# Designing an antibody against FlbT

FlbT is a bacterial repressor of flagellar biosynthesis. The site considered here is mostly helical: a stretch near the C-terminus, where leucines and a tyrosine lie among acidic residues, together with neighbouring helices and loops.

Target sequence: MPLKVRLKPSEKIVINGAVVTAGDSGATLVLHNKAALLRAKDIMQESDANTPAKRIYFMIMLMYLDPESKQDYMDRYMEFMMDMMSAVQLPPIKKSLSLIHLDVANGDLYRALKTCRAVMKLESELLEYEQTDVETKETAS

Starting antibody Fv: VH: QVQLVQSGAEVKKPGSSVKVSCKASGGPFIYSIDIWVRQAPGQGLEWMGRILQIDGSTNYAQKFQGRVTITADKSTTTAYMELSSLRSEDTAVYYCARLVLLSGGRVSMDWGQGTLVTVSS VL: DIQMTQSPSTLSASVGDRVTITCRASQSIKNRLAWYQQKPGKAPKLLIYKASNLQSGVPSRFSGSGSGTEFTLTISSLQPDDFATYYCQQNFRGTYTFGQGTKLEIK

Structure prediction before any mutation:
Amino acid sequence: MPLKVRLKPSEKIVINGAVVTAGDSGATLVLHNKAALLRAKDIMQESDANTPAKRIYFMIMLMYLDPESKQDYMDRYMEFMMDMMSAVQLPPIKKSLSLIHLDVANGDLYRALKTCRAVMKLESELLEYEQTDVETKETAS
Amino acid sequence: QVQLVQSGAEVKKPGSSVKVSCKASGGPFIYSIDIWVRQAPGQGLEWMGRILQIDGSTNYAQKFQGRVTITADKSTTTAYMELSSLRSEDTAVYYCARLVLLSGGRVSMDWGQGTLVTVSS
Amino acid sequence: DIQMTQSPSTLSASVGDRVTITCRASQSIKNRLAWYQQKPGKAPKLLIYKASNLQSGVPSRFSGSGSGTEFTLTISSLQPDDFATYYCQQNFRGTYTFGQGTKLEIK
């Protein structure tokens, strides 16, 4: 089935590694074939992967956008997932991690990313208490 | 609910160091903040520092900067607070407390039983 | 470090009274303020987090309000179990400084 993708004015999207920018009035794209696509707002930089859920997201994103290097990313993903599963005691997060892992195992990386964004949002709400701006981190000793 | 069990009371000489442990029951908890607080006899609560379990980062109160070190051992679910260059005014009950971050913006807070450190003068 | 100033230092009141304790921060801490109760020989107990949220198991006669630099803890009808020392604590941006405390005594 064709995938319909609506872009806001000047919104960027990555399709099969190509960066596409909508014009001033936006655009609607119709994808007739499967493609690796991710909106710019959902692209994570390595420097931003600074929590357990974000590290997992980053690895899945790399597997999704760069399938030729998938095996290397899969090994790192497995380490991050095992670490997080062992350290999380919150049932909603633990359930979501299991769903993410099932999707990754089945090759449904786009759905895994979507679920991981929900975990990242919940993680962010939990950590809001600290506002993890750590300007003094390196002098703490 | 988390139970925090601290190490036993200590008597120390001025100039030495003390390391208080705090073991959490219920296993590791990545979304917790371990906070160290002391209370000298007849005095109020005094924050010393905290460690975030998610990344191991620490913040210390300015008063203790350079004398306090807070660490955590994930394998044993134990946090440690070490205070060096002890003085008689460091005589206090030392508490660990764990703030657990829960969904919906909620929190839970558990305290250890306290550890009396006496610095003999 | 952010400094927290509580007033009054001591408060004498009777059962049934409405009491208010105030806490002032040396800079804006948004809503990042907690209130604790401590009884002699015991560890502190969390009452209020994020300025106004009642912790589970805390009686509804306790309430918190304020934001920025000015905060209050209110006990609407004082009970015998409420005679204790109360502390505010800021938790803005990774520091956790306490006010000096307010001792609530029976009149």
């Amino acid at each position: 089935m064709p995938l319909k993708v609506r872009l806001k004015p000047s919104e960027k999207i990555v399709i099969n590694g190509a960066v596409v920018t909508a014009g001033d009035s936006g655009a609607t794209l119709v994808l007739h074939n499967k493609a690796a696509l991710l909106r710019a707002k959902d692209i994570m930089q390595e420097s931003d992967a600074n929590t357990p859920a974000k590290r997992i997201y980053f690895m899945i994103m790399l597997m999704y956008l760069d399938p030729e290097s998938k095996q290397d990313y899969m090994d790192r993903y497995m380490e991050f997932m095992m670490d997080m599963m062992s350290a999380v005691q919150l049932p909603p997060i633990k359930k979501s991690l299991s769903l993410i892992h099932l999707d990754v195992a089945n090759g449904d990386l786009y759905r895994a990313l979507k679920t991981c964004r929900a975990v990242m949002k919940l993680e962010s709400e939990l950590l809001e208490y600290e506002q993890t701006d750590v300007e003094t981190k390196e002098t703490a000793s | 609910q988390v139970q925090l069990v601290q190490s036993g009371a200590e008597v120390k000489k001025p100039g030495s160091s003390v390391k208080v442990s705090c073991k959490a029951s219920g296993g590791p908890f990545i979304y917790s903040i371990d906070i160290w607080v002391r209370q000298a006899p007849g005095q109020g609560l005094e924050w010393m520092g905290r460690i975030l379990q998610i990344d191991g980062s620490t913040n210390y109160a300015q008063k203790f900067q350079g004398r306090v070190t807070i660490t955590a051992d994930k394998s044993t679910t134990t946090a440690y607070m070490e205070l060096s260059s002890l003085r008689s005014e460091d005589t206090a009950v030392y508490y660990c407390a764990r703030l657990v971050l829960l969904s919906g913006g909620r929190v839970s807070m558990d305290w250890g039983q306290g550890t009396l450190v006496t610095v003999s003068s | 470090d952010i400094q927290m100033t509580q007033s009054p230092s001591t408060l004498s009141a009777s059962v049934g009274d409405r009491v208010t304790i105030t806490c002032r921060a040396s800079q804006s801490i948004k809503n990042r303020l907690a209130w604790y109760q401590q009884k002699p020989g015991k560890a502190p107990k969390l009452l209020i987090y994020k300025a106004s949220n009642l912790q589970s198991g805390v009686p509804s006669r306790f309430s918190g309000s304020g934001s920025g630099t000015e905060f209050t803890l209110t006990i609407s009808s004082l009970q015998p179990d409420d005679f204790a020392t109360y502390y505010c604590q800021q938790n803005f941006r990774g520091t956790y400084t306490f006010g000096q405390g307010t001792k609530l005594e029976i009149k």

Every structure and outcome here is computed, and none comes from measurement. Binder residues are marked heavy or light, and all others belong to the target. Numbering runs sequentially along each chain. Each variant is compared with its parent, the best design so far.

## CDR-H2 and CDR-L3

Problem: Heavy Ile54, in CDR-H2, rests against target Thr51, Pro52, Glu123 and Leu127. Predict the direction in which I54A shifts affinity.

Solution: Upward; affinity likely rises. Alanine keeps only the Leu127 contact. Heavy Leu52 moves from Glu130 to Leu127, heavy Phe29 loses Leu90, and light Arg93 gains a backbone hydrogen bond with Glu130. The smaller side chain may let the antibody settle more comfortably. This variant becomes the parent.

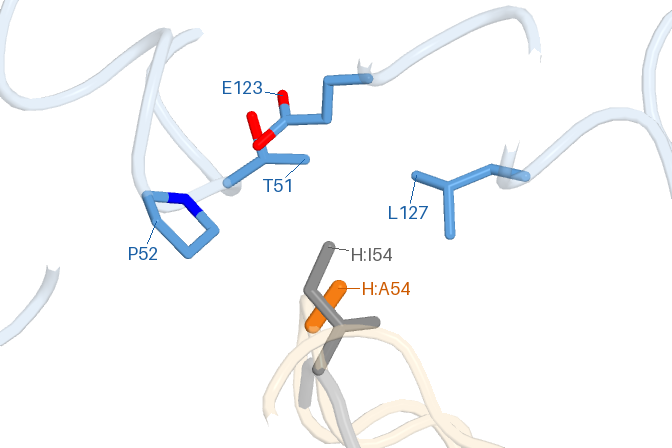
Heavy I54A near target Thr51, Pro52, Glu123 and Leu127, with the old side chain gray, the new one orange and target residues blue. In every panel, a dashed line is a polar contact in that particular model; the text counts only contacts that most of the models share.

Problem: Light Arg93, in CDR-L3, bonds backbone to backbone with Glu130. What happens to binding in the R93K variant?

Solution: It likely stays put. Lysine loses that bond but forms a salt bridge with Asp133, perhaps an even trade. The parent stays.

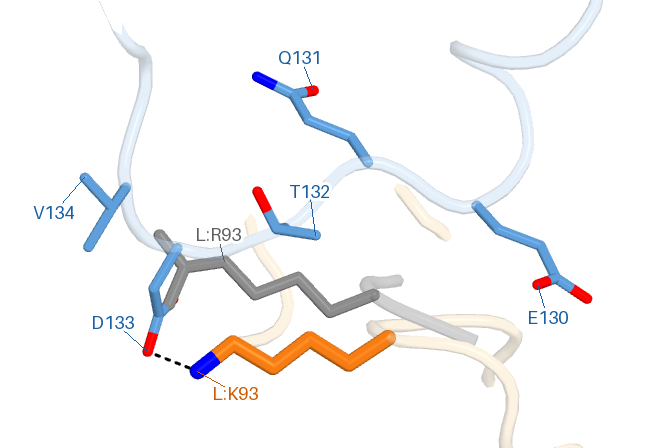
Light R93K beside target Glu130 through Val134.

## In and around the Leu126 patch

Problem: Heavy Tyr31, in CDR-H1, lies against Met84, Glu123 and Leu126 and hydrogen-bonds to Glu123. Does the antibody bind better with Y31R?

Solution: No, predicted binding is far worse, and the variant is dropped. No reliable complex emerges to show new contacts. Although Glu123 is acidic, its largely hydrophobic surroundings probably suit an aromatic ring better than a flexible, charged chain.

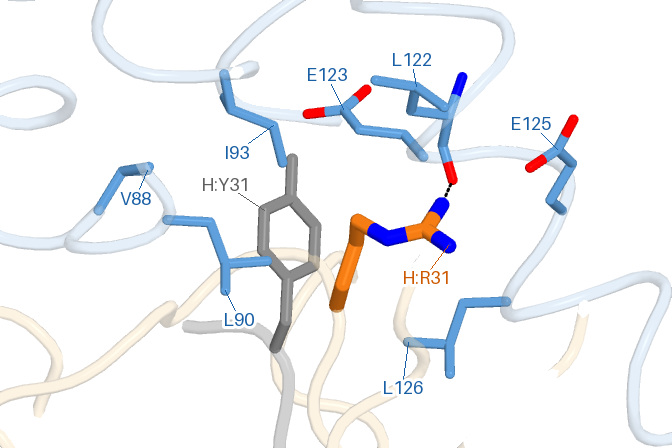
Heavy Y31R among target Val88, Ile93, Glu123 and Leu126.

Problem: Heavy Leu102, in CDR-H3, only grazes Leu90 and Leu126. True or false: with L102Y, the antibody no longer binds as well as the parent.

Solution: True, it is predicted to bind far less well, so leucine stays. The antibody's placement becomes uncertain. Leucine's sparse contacts do not explain the loss, though a bulky ring might disturb the loop.

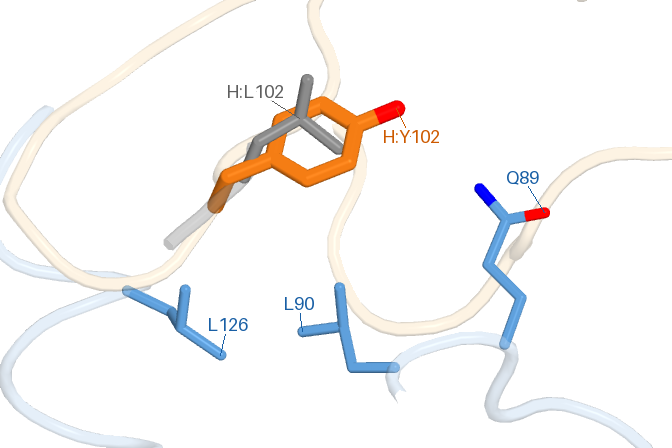
Heavy L102Y near target Gln89, Leu90 and Leu126.

Problem: Heavy Ser103, in CDR-H3, just brushes Leu126, while light Phe92, in CDR-L3, contacts Gln131. For heavy S103L + light F92Y, indicate the direction of any change in binding.

Solution: Upward: predicted binding improves. Heavy Leu103 nestles against Pro92 and Leu126, whereas light Tyr92 only skims Glu130 and Thr132. Added hydrophobic packing is a plausible cause, but neither substitution is tested alone. Both pass into the new parent.

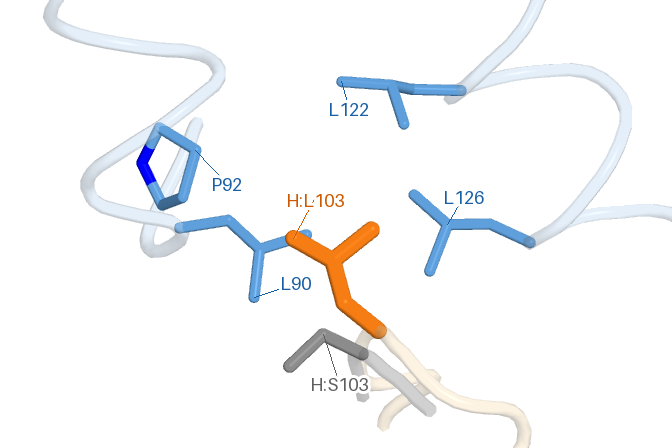
Heavy S103L with target Leu90, Pro92, Leu122 and Leu126.

Problem: Heavy Tyr31 still meets Met84, Glu123 and Leu126, and light Gly94, in CDR-L3, scarcely reaches Glu130. Would you keep heavy Y31R + light G94T or drop it?

Solution: Drop it; modelled binding suffers badly, with no dependable structure. Y31R alone causes a large loss in the previous parent and could account for this one. The effect of G94T remains unknown.

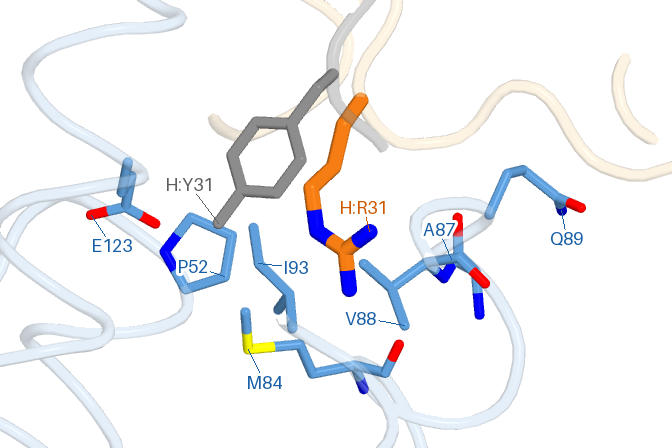
Heavy Y31R laid onto the parent's pose, near target Met84, Val88, Ile93 and Glu123.

Problem: Heavy Y31S puts serine in place of the tyrosine that touches Met84 and Leu126 and hydrogen-bonds to Glu123. Predict the direction in which affinity shifts.

Solution: Downward; affinity likely drops sharply, and the binding geometry is unresolved. Serine retains a hydroxyl but presumably lacks the reach and packing surface of the ring. Tyrosine stays.

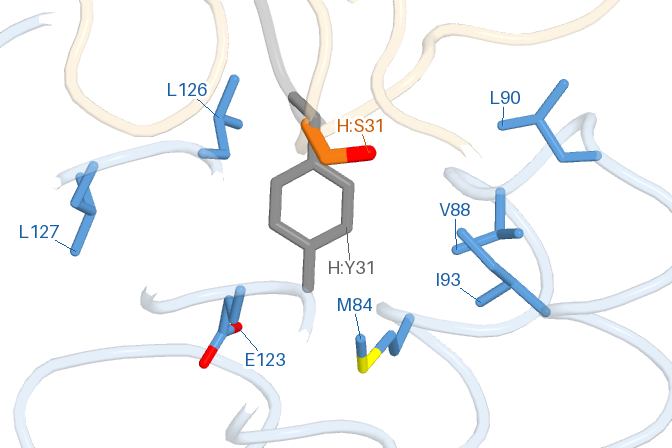
Heavy Y31S near target Met84, Ile93, Glu123 and Leu126.

## The Tyr129 and Gln89 sides

Problem: Light Lys50 (CDR-L2) and light Asn91 (CDR-L3) both touch Tyr129, and the asparagine hydrogen-bonds to its backbone. What happens to binding with light K50Y + N91A?

Solution: It likely goes down. Both new residues still touch Tyr129, but the hydrogen bond is gone. That may explain the decline, although K50Y could also contribute. Neither is kept.

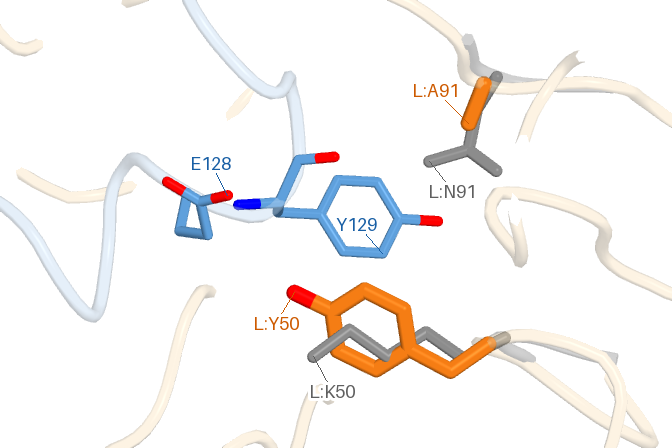
Light K50Y + N91A beside target Glu128 and Tyr129.

Problem: Heavy Leu103 covers Pro92 and Leu126. Light Arg32, in CDR-L1, hydrogen-bonds to the backbone of Glu128 and Tyr129 and leans on Tyr129 and Thr132. Does the antibody bind better with heavy L103S + light R32Y?

Solution: No, it is expected to bind far worse, and it cannot be placed with confidence. Serine probably gives up hydrophobic packing and tyrosine the backbone bonds, but their shares cannot be separated. The parent stands.

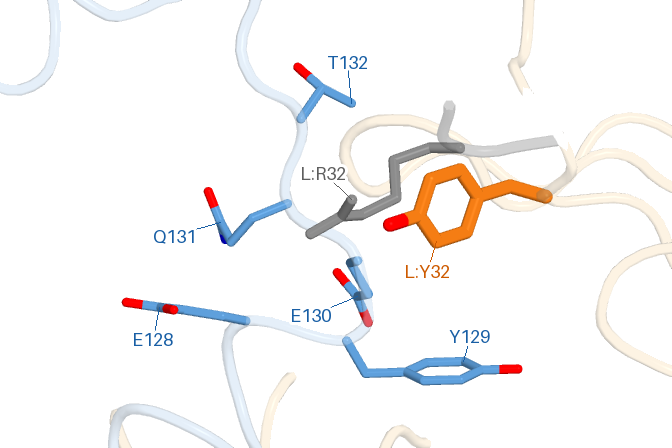
Light R32Y beside target Glu128 through Thr132.

Problem: Heavy Phe29, in CDR-H1, sits against Gln89 in a target loop. True or false: with F29N, the antibody no longer binds as well as the parent.

Solution: False; it is predicted to bind better. Asparagine touches the same residue, so the contacts offer no clear explanation. A small amide may suit this polar neighbour better than a hydrophobic ring. This variant becomes the parent.

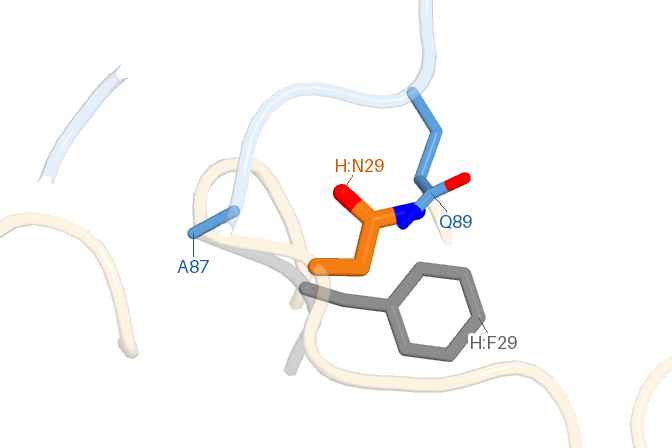
Heavy F29N with target Ala87 and Gln89.

Problem: Light Arg32 still hydrogen-bonds to the backbone of Glu128 and Tyr129. For R32W, indicate the direction of any change in binding.

Solution: Downward: computed binding deteriorates greatly. Tryptophan lies against both residues without bonding to them. Heavy Leu103 also loses Pro92 and Leu122, and light Arg93 loses its backbone bond with Glu130. Arginine's hydrogen bonds may therefore help position the whole antibody, and it is retained.

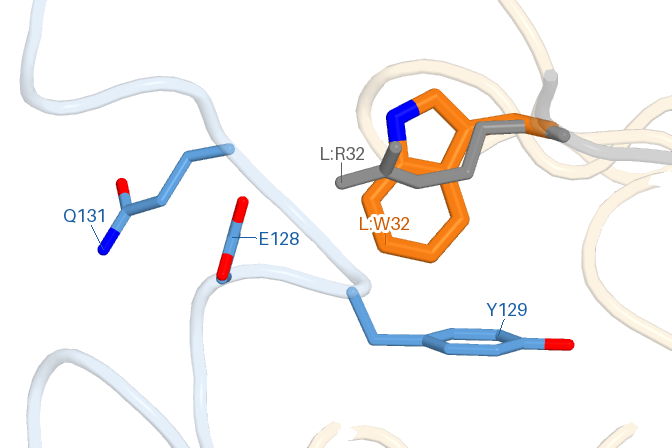
Light R32W with target Glu128, Tyr129 and Gln131.

Problem: Heavy Leu101, in CDR-H3, fits against Leu126, Leu127 and Tyr129. Would you keep the L101I variant or drop it?

Solution: Drop it; predicted binding suffers severely, leaving no trustworthy arrangement to inspect. Isoleucine is similarly hydrophobic but branches closer to the backbone, which suggests that shape matters here.

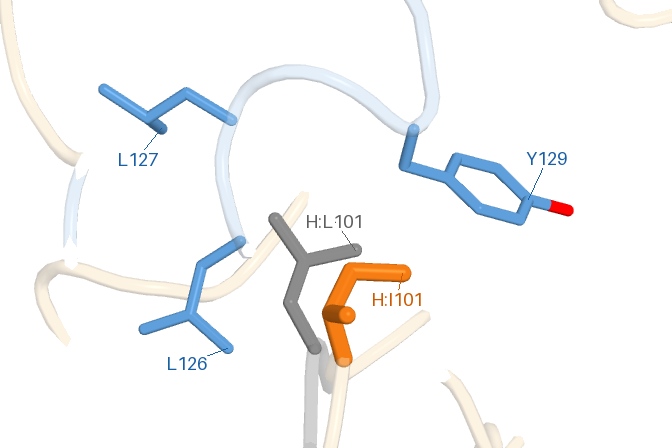
Heavy L101I laid onto the parent's pose, with target Leu126, Leu127 and Tyr129.

## Along the stretch from Glu123 to Thr132

Problem: Light Arg93 now hydrogen-bonds to Thr132 as well as pairing with the Glu130 backbone. Predict the direction in which R93M shifts affinity.

Solution: Neither direction; affinity is likely about unchanged. Methionine keeps the backbone bond, while the Thr132 bond and the bond from light Asn91 to Tyr129 disappear. Together with R93K, this suggests that the side chain here matters little. The parent stays.

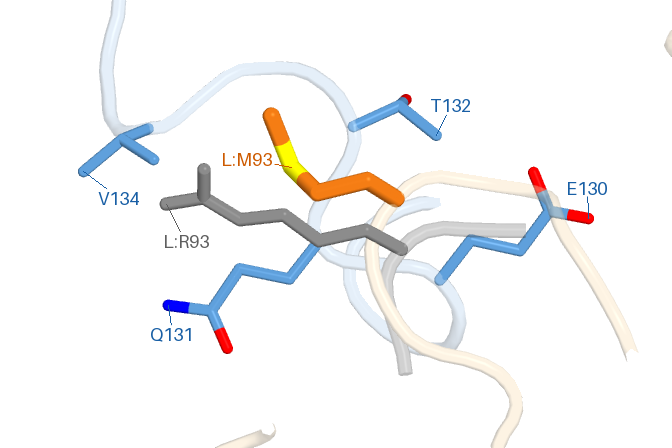
Light R93M near target Glu130, Gln131, Thr132 and Val134.

Problem: Heavy Tyr31 contacts Met84, Ile93 and Leu126 and bonds to Glu123, while heavy Leu103 meets Pro92, Leu122 and Leu126. What happens to binding with heavy Y31D + L103F?

Solution: It likely goes far down, and no credible complex results. Aspartate would bring negative charge beside Glu123 and remove the ring, as the other replacements at this position also remove it. L103F cannot be judged separately. Neither is kept.

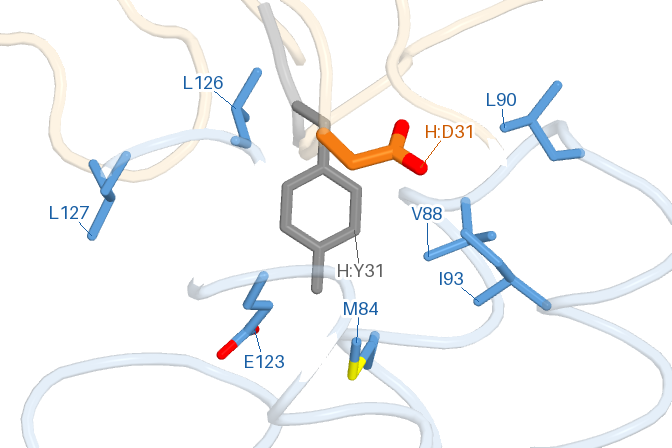
Heavy Y31D among target Met84, Ile93, Glu123 and Leu126.

Problem: Heavy Leu52, in CDR-H2, rests on Leu127. Does the antibody bind better with L52D?

Solution: No, modelled binding is far worse, and the antibody's position is in doubt. Aspartate probably sacrifices a hydrophobic contact while adding negative charge near Glu130. Leucine stays.

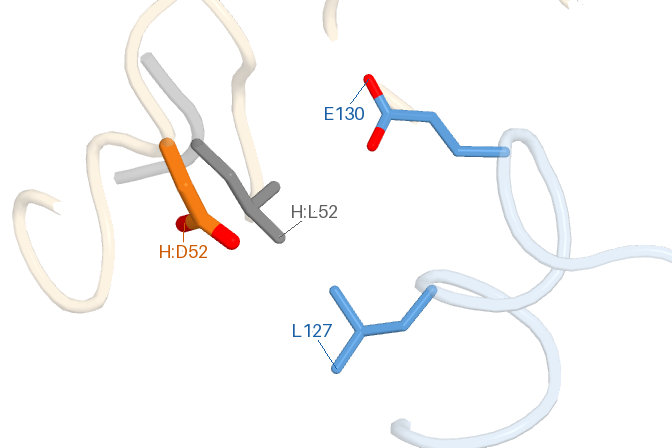
Heavy L52D laid onto the parent's pose, with target Leu127 and Glu130.

## The interface as a whole

The best design carries heavy F29N + I54A + S103L and light F92Y. It is predicted to bind far better than the starting antibody, and its interface is modelled with confidence.

Final sequence: VH: QVQLVQSGAEVKKPGSSVKVSCKASGGPNIYSIDIWVRQAPGQGLEWMGRILQADGSTNYAQKFQGRVTITADKSTTTAYMELSSLRSEDTAVYYCARLVLLLGGRVSMDWGQGTLVTVSS VL: DIQMTQSPSTLSASVGDRVTITCRASQSIKNRLAWYQQKPGKAPKLLIYKASNLQSGVPSRFSGSGSGTEFTLTISSLQPDDFATYYCQQNYRGTYTFGQGTKLEIK

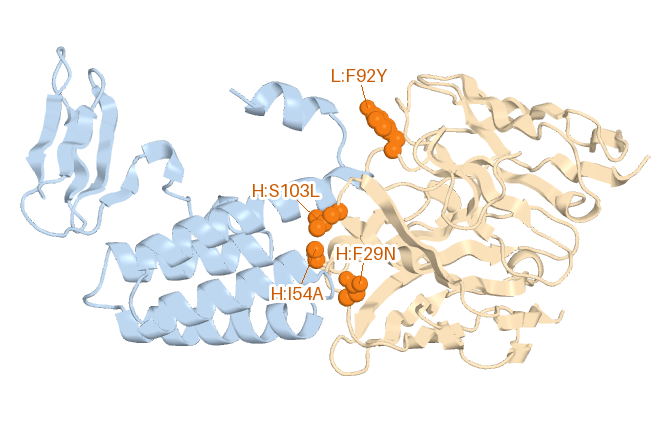
The final complex, with the target pale blue, the binder pale orange and side chains that differ from the start as orange spheres.

The predictions favor closely fitted hydrophobic side chains around target Leu126 and Leu127: leucines at heavy 52, 101 and 103, and a tyrosine at heavy 31 that also hydrogen-bonds to Glu123. Nearby, they prefer small alanine at heavy 54 and polar asparagine at heavy 29.

Along the acidic stretch they favor hydrogen-bond donors, especially light Arg32 against the backbone of Glu128 and Tyr129. Light Lys50 and light Asn91 are preferred as a pair at Tyr129, while light 93 tolerates lysine or methionine. Heavy Arg50 and light Tyr96 hold Glu130, and heavy Ile30 pairs with the Ala87 backbone, although no variant tests these three.

The predictions argue against removing the ring at heavy 31, placing aromatics at light 32 or heavy 102, putting an acid at heavy 52, or even moving the branch point of heavy Leu101.